Side-chain preferences of an antibody Fv modelled against a NifU-family protein

The target was a bacterial SUF system FeS assembly protein of the NifU family: MEQQLNELYHPLILEHNQHPRHYEKHPEAGVILDAYNSLCGDKFKLYLDIKEGRVVQASFSGYGCAVSKAATSVLVDKIQGKTLEEVKILLGDYFAATKTEHKLAIDIDPDLLAFAAAKKFPGRLKCAVLSWEAMEEYLQRR

The starting binder was an antibody Fv with heavy and light variable domains: VH: QITLKESGPTLVKPTQTLTLTCTVSGFSLTEYDVHWIRQPPGKALEWLGVIFRESKAYYNAAFMSRLTITKDNSKNQVVLTMNNMDPVDTATYYCARGDDVDMYFDYWGQGTLVTVSS VL: DIQMTQSPSSLSASVGDRVTITCKASQDILYLLAWYQQKPGKAPKLLIYDATKRHTGVPDRFSGSGYGTDFTFTISSLQPEDIATYFCQQNNQLPFTFGQGTKLEIK

Predicted structure:
Amino acid sequence: MEQQLNELYHPLILEHNQHPRHYEKHPEAGVILDAYNSLCGDKFKLYLDIKEGRVVQASFSGYGCAVSKAATSVLVDKIQGKTLEEVKILLGDYFAATKTEHKLAIDIDPDLLAFAAAKKFPGRLKCAVLSWEAMEEYLQRR
Amino acid sequence: QITLKESGPTLVKPTQTLTLTCTVSGFSLTEYDVHWIRQPPGKALEWLGVIFRESKAYYNAAFMSRLTITKDNSKNQVVLTMNNMDPVDTATYYCARGDDVDMYFDYWGQGTLVTVSS
Amino acid sequence: DIQMTQSPSSLSASVGDRVTITCKASQDILYLLAWYQQKPGKAPKLLIYDATKRHTGVPDRFSGSGYGTDFTFTISSLQPEDIATYFCQQNNQLPFTFGQGTKLEIK
Repeated sequence: MEQQLNELYHPLILEHNQHPRHYEKHPEAGVILDAYNSLCGDKFKLYLDIKEGRVVQASFSGYGCAVSKAATSVLVDKIQGKTLEEVKILLGDYFAATKTEHKLAIDIDPDLLAFAAAKKFPGRLKCAVLSWEAMEEYLQRR
Repeated sequence: QITLKESGPTLVKPTQTLTLTCTVSGFSLTEYDVHWIRQPPGKALEWLGVIFRESKAYYNAAFMSRLTITKDNSKNQVVLTMNNMDPVDTATYYCARGDDVDMYFDYWGQGTLVTVSS
Repeated sequence: DIQMTQSPSSLSASVGDRVTITCKASQDILYLLAWYQQKPGKAPKLLIYDATKRHTGVPDRFSGSGYGTDFTFTISSLQPEDIATYFCQQNNQLPFTFGQGTKLEIK
């Protein structure tokens, strides 16, 4: 298991785990989402301020493995300033990178492709998509 | 007033199953996670596991083969079950509330000493 | 698992002294560290969270500092009621892990 984990530690994942973006509590946020995975024990909160269909501020707090923390860091960083429609496109790109076996026909943001190896390790796939699925669920119920 | 209180047997024989109950007051088990932590005499605290507010549990790998944590939200009770007790499992057992926003333990039970001996 | 190493294991000081306890993590835990006080026969009490922030009701003489792997807990002017064992805890990932403790005594 330890030797397989070296394949998960893409330089971008290591960078975001060591220097997570917008990693701060914001309990006054207009939208607070829970993202947790009881199988690996990861637990995060996403703090969002949305004005006129645009994410004006996004941050997160919580604990978890390197993959889930890095994936959440990339999420909150990428959605800053985006419209909810742009966020939906971003989610689609991420799930294509992490959940499909197909060679991708178009260029996907390399930051998202960094997580593609997670699908080889079932427990790590859940870590990689944890916060992104919480965001997807939020957008679906709006 | 937020309280947690551990109850159960204080003496268990080797190979027997330990069952401890944490009774909580002043907060809802549907809003907060509850953790179990133990402290062997003269040694560091050891985190055992958590039951999340959604009633799913996660265990420290060192104990997961013999540990079960469950809860009853309506009775304000969290239950620890640990199979196949050994004298090295002698410790004070605590339940503690996880802070919903911050990942530290702001409220602890008083603890109960469980001795495992023949 | 992240190992937390505390130093010293025991310490004797006089009332009014400045006391310093250190905690080292085996890997980077950012600021995700708490300090607890435990008196004999009692459960731990949270003093410092997020490495530097005092929990509600904690006197100003208690402080924490550090980031990454090296953390320091300080009592600026030791009081008689501060006799206790002090622990650090990382909350960066599960399983949460604790330092072995520093037993503080008054001369």

The site spanned target strands bearing Asp34, Tyr36, Lys43, Lys45 and Tyr63, loops bearing Tyr23, Lys25 and Ser38 to Cys40, and helical residues including Lys69. Binder residues are labelled heavy or light throughout, and numbering is sequential along each chain rather than following an antibody scheme. All structures and binding effects were computed estimates that would need confirming by experiment.

1. The first mutant changed heavy aspartate 100 to proline in CDR-H3, where the aspartate grazed target Lys45. The predicted complex was less stable than that of the starting design, which remained the reference, meaning the best design so far. No reliable pose emerged, but proline may have constrained the loop or removed a useful charge near the lysine.

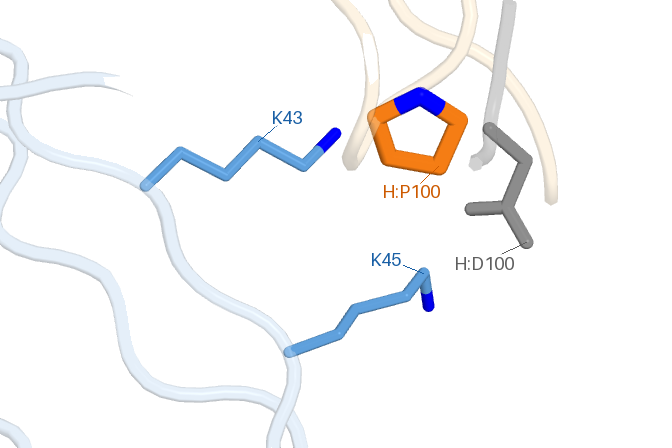
Heavy aspartate 100 (gray) to proline (orange), overlaid on the earlier pose, with target Lys43 and Lys45 in blue. In every panel, a dashed line is a polar contact in that particular model; only those that persist from model to model count as bonds in the text.

2. Light asparagine 92 to aspartate altered a CDR-L3 residue that hydrogen-bonded to target Lys69 and, backbone to backbone, to target Gly64. The mutant was classed as reducing predicted affinity. Its contacts were uncertain, leaving unexplained why an acid fared poorly beside a lysine.

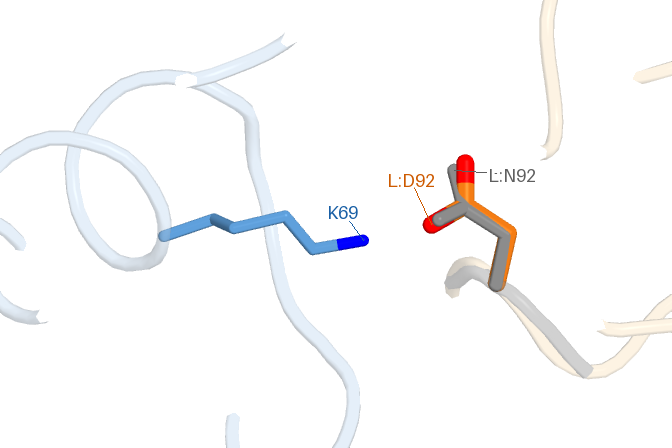
Light asparagine 92 to aspartate, overlaid on the earlier pose beside target Lys69.

3. Heavy phenylalanine 52 to methionine replaced a CDR-H2 ring resting against target Ser38 and Lys43. Put simply, the binder was expected to stick less tightly. It could not be placed with confidence, though a flexible chain plausibly covered this surface less well than a flat ring.

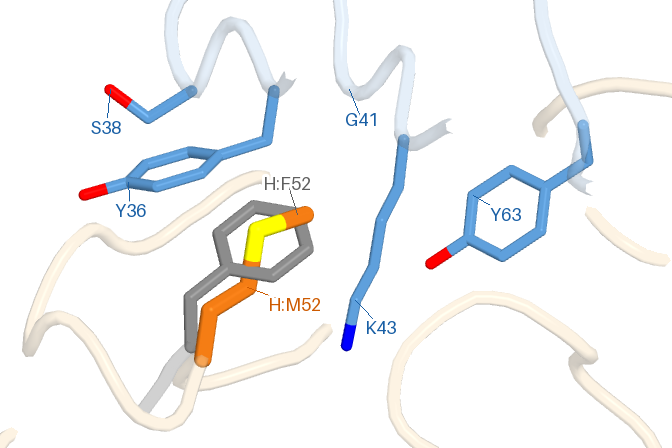
Heavy phenylalanine 52 to methionine, overlaid on the earlier pose near target Tyr36, Ser38, Lys43 and Tyr63.

4. This mutant combined heavy lysine 56 to glutamine with light glutamine 93 to tyrosine. The lysine lay against target Ser38, while the original glutamine skimmed target Tyr63, Gly64 and Cys65. Carrying both, the modelled complex appeared less stable than the reference. No dependable structure resulted, and the loss could not be assigned to either swap.

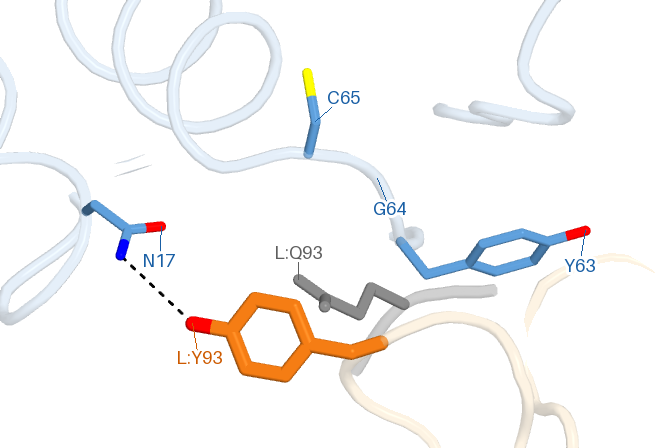
Light glutamine 93 to tyrosine, with target Asn17, Tyr63, Gly64 and Cys65.

5. Heavy tyrosine 58 to phenylalanine removed the hydroxyl from a CDR-H2 residue that covered target Leu39, Cys40 and Gly41 and hydrogen-bonded to the Cys40 backbone. The prediction classed this swap as affinity-reducing. The new arrangement was unresolved, but loss of that hydrogen bond was a likely cause.

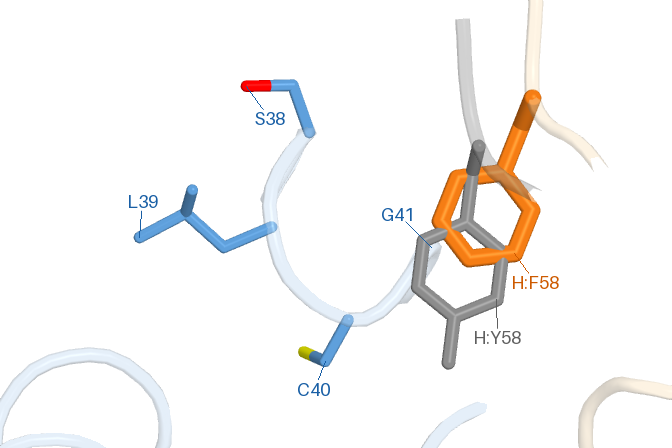
Heavy tyrosine 58 to phenylalanine, beside target Ser38 to Gly41.

6. Light asparagine 91 to tyrosine enlarged a CDR-L3 residue in marginal contact with target Tyr63. The mutant was predicted to hold the target less tightly. Its pose was uncertain, and so slight an original contact offered little explanation.

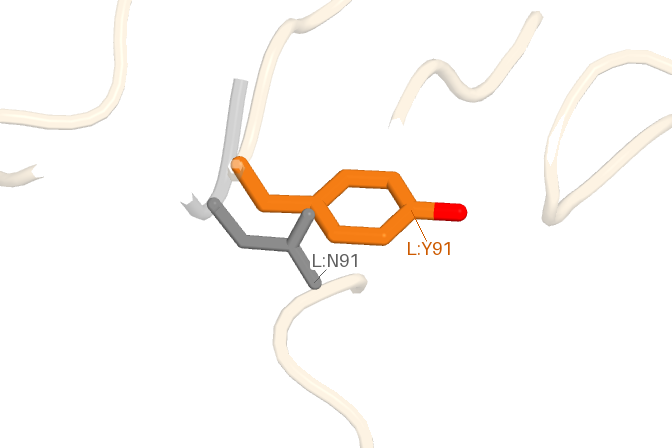
Light asparagine 91 to tyrosine, with no target residue near enough to be drawn.

7. Light leucine 30 to tyrosine changed a CDR-L1 side chain nestled against target Pro20 and Tyr23. With this swap, the computed complex appeared less stable than the reference. New contacts could not be established, but the longer, more polar ring may have fitted this hydrophobic patch poorly.

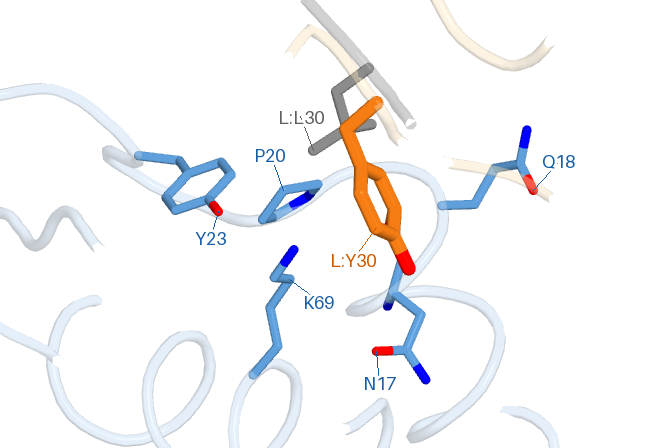
Light leucine 30 to tyrosine, near target Pro20, Tyr23 and Lys69.

8. Heavy tyrosine 58 to leucine replaced the ring lying over target Leu39 to Gly41. The computed classification was affinity-reducing. No trustworthy pose was obtained, but leucine, like phenylalanine, lacked a hydroxyl to offer the target Cys40 backbone, which could account for both results.

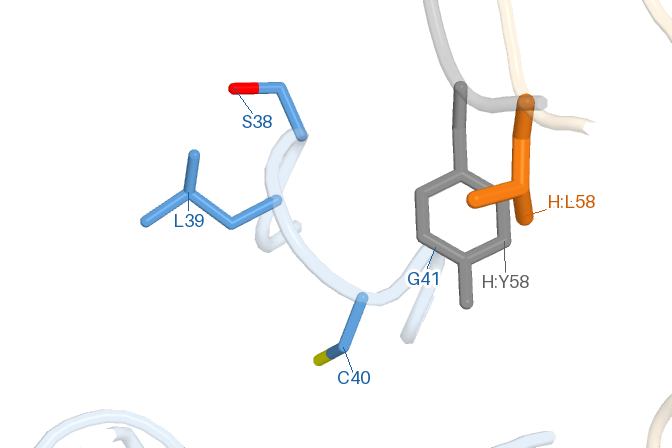
Heavy tyrosine 58 to leucine, beside target Ser38 to Gly41.

9. Light glutamine 93 to tryptophan altered the residue that skimmed target Tyr63 to Cys65. In short, a looser hold was predicted, and the starting design remained the reference. The geometry was undetermined, although poor tolerance of large rings here would also fit the earlier mutant carrying tyrosine at this position.

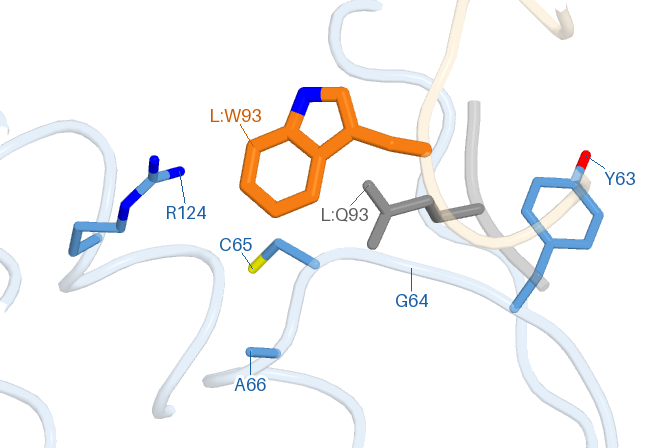
Light glutamine 93 to tryptophan, with target Tyr63 to Ala66 and Arg124.

10. Heavy phenylalanine 52 to tryptophan enlarged the ring resting on target Ser38 and Lys43. The modelled complex appeared far more stable, and this mutant became the reference. Tryptophan kept those contacts, reached target Tyr36, Asn37 and Gly41, and hydrogen-bonded to target Tyr63, while heavy Val101 gained contact with target Lys45. The indole probably suited the site by combining a broad face with a hydrogen-bond donor, which neither phenylalanine nor methionine supplied.

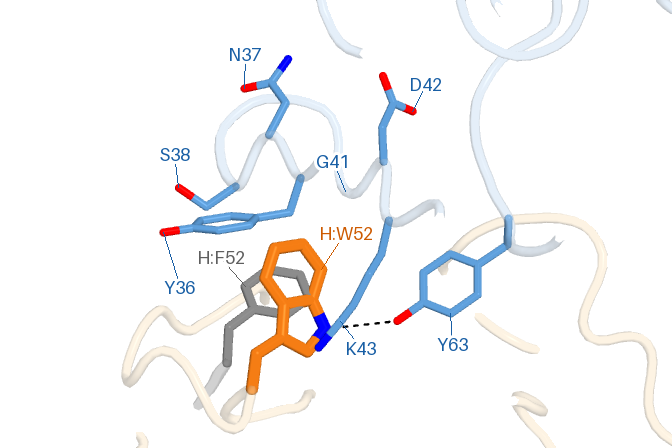
Heavy phenylalanine 52 to tryptophan, among target Tyr36, Asn37, Ser38, Gly41, Lys43 and Tyr63.

11. Heavy tyrosine 58 to threonine was paired with heavy methionine 103 to phenylalanine. In the new reference, the tyrosine touched target Cys40 and Gly41, and the CDR-H3 methionine touched target Tyr63. The pair was classed as strongly reducing predicted affinity. With no reliable pose, either a threonine too short to reach the target or a phenylalanine too rigid to fit could have been responsible.

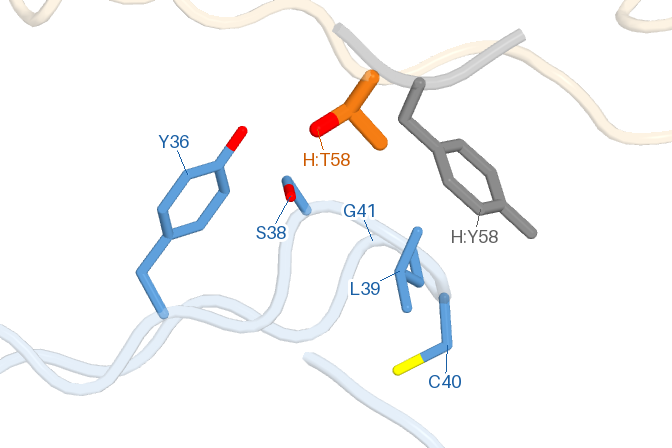
Heavy tyrosine 58 to threonine, with target Tyr36 and Ser38 to Gly41.

12. Heavy aspartate 33 to glutamine, in CDR-H1, accompanied light aspartate 50 to glycine, in CDR-L2. The acids had formed salt bridges with target Lys43 and Lys25, respectively. This binder was expected to stick far less tightly than the reference. Its placement was unclear, but removing charge partners from both lysines probably explained the loss, in unknown proportions.

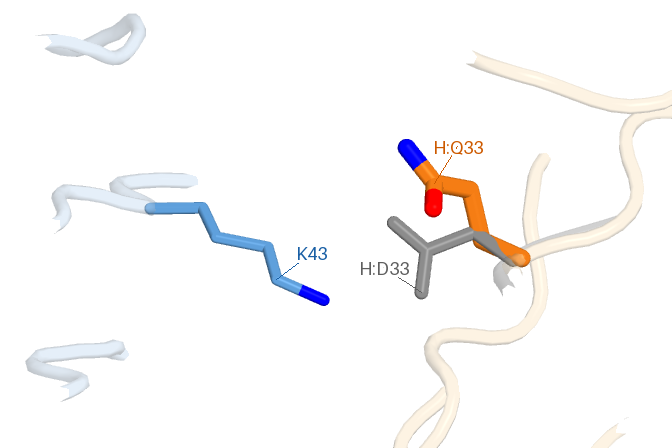
Heavy aspartate 33 to glutamine, overlaid on the earlier pose beside target Lys43.

13. Heavy glutamate 54 to asparagine was combined with light leucine 32 to asparagine. The CDR-H2 glutamate lay on target Tyr36 and formed a salt bridge with target Lys43, close to the like charge of target Asp34; the CDR-L1 leucine leaned on target Tyr23. Carrying both swaps, the complex was predicted to be more stable, and the mutant became the reference. Heavy Asn54 retained the Tyr36 contact, and light Asn32 hydrogen-bonded to Tyr23. Heavy Tyr58 reached target Ser38, while target Lys25 exchanged its salt bridge to heavy Asp102 for one to heavy Asp99 and met heavy Val101. Relieved repulsion and the new hydrogen bond may both have helped, but neither swap was tested alone.

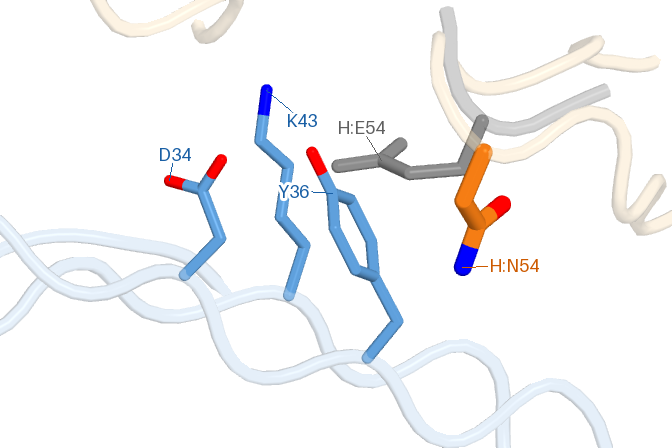
Heavy glutamate 54 to asparagine, with target Asp34, Tyr36 and Lys43.

14. Light asparagine 32 to tyrosine came with light tyrosine 49 to glutamate. The asparagine had hydrogen-bonded to target Tyr23, and the framework tyrosine had brushed target Lys25. The computed classification was strongly affinity-reducing. Light Tyr32 rested on target Tyr23 without the hydrogen bond, light Leu30 lost its contact with that ring, and light Glu49 found no lasting target partner. Crowding around Tyr23 was a plausible cause, although the framework swap could also have contributed.

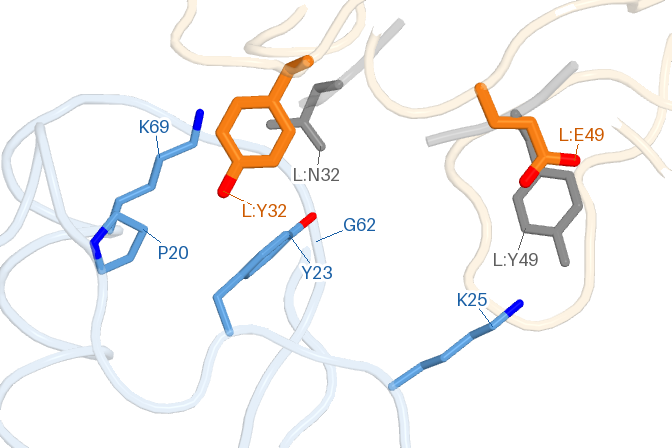
Light asparagine 32 to tyrosine and light tyrosine 49 to glutamate, near target Pro20, Tyr23 and Lys25.

15. Heavy aspartate 102 to isoleucine replaced a CDR-H3 acid that only grazed target Lys43 and Tyr63. Put simply, the binder was predicted to stick more tightly, and it became the reference. Isoleucine itself merely brushed target Lys25, but heavy Asp100 gained a salt bridge with target Lys43 and contact with target Lys45, while approaching the like charge of target Asp34. Target Lys25 lost its salt bridge to heavy Asp99, contact with heavy Val101 and hydrogen bond to heavy Tyr104. The benefit was therefore probably indirect, arising as the acidic loop resettled.

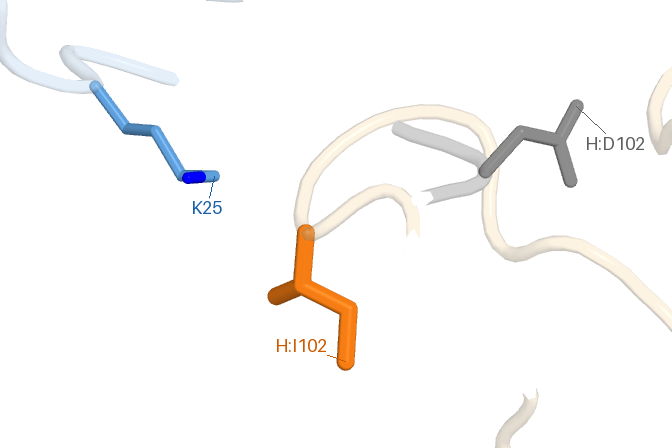
Heavy aspartate 102 to isoleucine beside target Lys25, with the earlier binder overlaid on the new pose.

16. Light aspartate 50 to asparagine was paired with light leucine 94 to glutamine. The aspartate formed a salt bridge with target Lys25, and the CDR-L3 leucine sat against target Gly41 and Tyr63. The modelled complex appeared far less stable than the reference. No convincing pose emerged; the lost charge, the added polarity at a hydrophobic contact, or both may have been responsible.

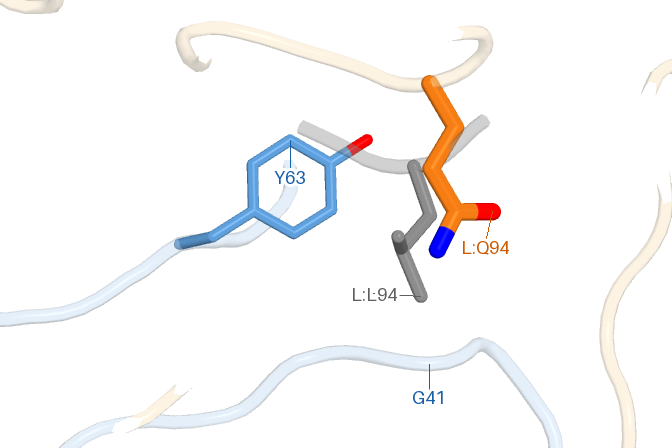
Light leucine 94 to glutamine, with target Gly41 and Tyr63.

The best design overall was mutant 15, whose predicted binding ranked far above the start and whose interface was modelled with confidence. It carried heavy Trp52, heavy Asn54, heavy Ile102 and light Asn32: VH: QITLKESGPTLVKPTQTLTLTCTVSGFSLTEYDVHWIRQPPGKALEWLGVIWRNSKAYYNAAFMSRLTITKDNSKNQVVLTMNNMDPVDTATYYCARGDDVIMYFDYWGQGTLVTVSS VL: DIQMTQSPSSLSASVGDRVTITCKASQDILYNLAWYQQKPGKAPKLLIYDATKRHTGVPDRFSGSGYGTDFTFTISSLQPEDIATYFCQQNNQLPFTFGQGTKLEIK

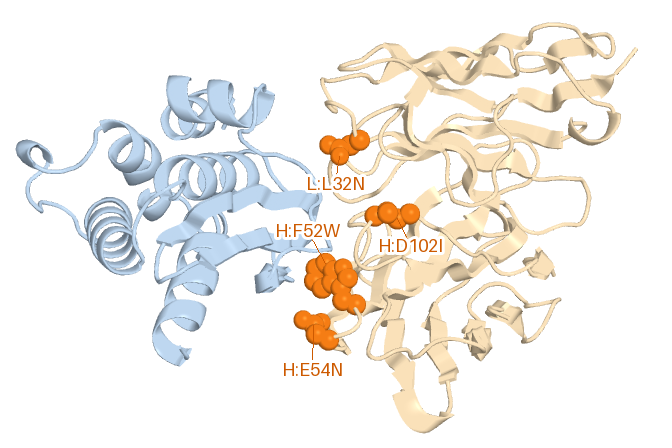
The final complex, with the target pale blue, the binder pale orange and side chains differing from the start as orange spheres.

Taken together, the predictions favored a broad, hydrogen-bonding tryptophan at heavy 52, spanning target Tyr36 to Lys43 and reaching Tyr63, with tyrosine at heavy 58 beside target Cys40. Hydrophobic heavy Met103, light Leu94 and light Phe96 surrounded target Tyr63, while light Leu30, Tyr31 and Asn32 engaged target Tyr23. Acids at heavy 33, heavy 100 and light 50 met the target's Lys43, Lys45 and Lys25, and heavy Arg53 paired with target Asp34. Negative charge was not favored everywhere, however: neutral residues were preferred at light 92, heavy 102 and possibly heavy 54.

The predictions argued against proline at heavy 100, methionine at heavy 52, replacement of heavy Tyr58, and large aromatic rings at light 30, 91 and 93. On the weaker evidence of paired swaps, they also discouraged tyrosine at light 32, glutamine at light 94, and removal of the acids at heavy 33 and light 50.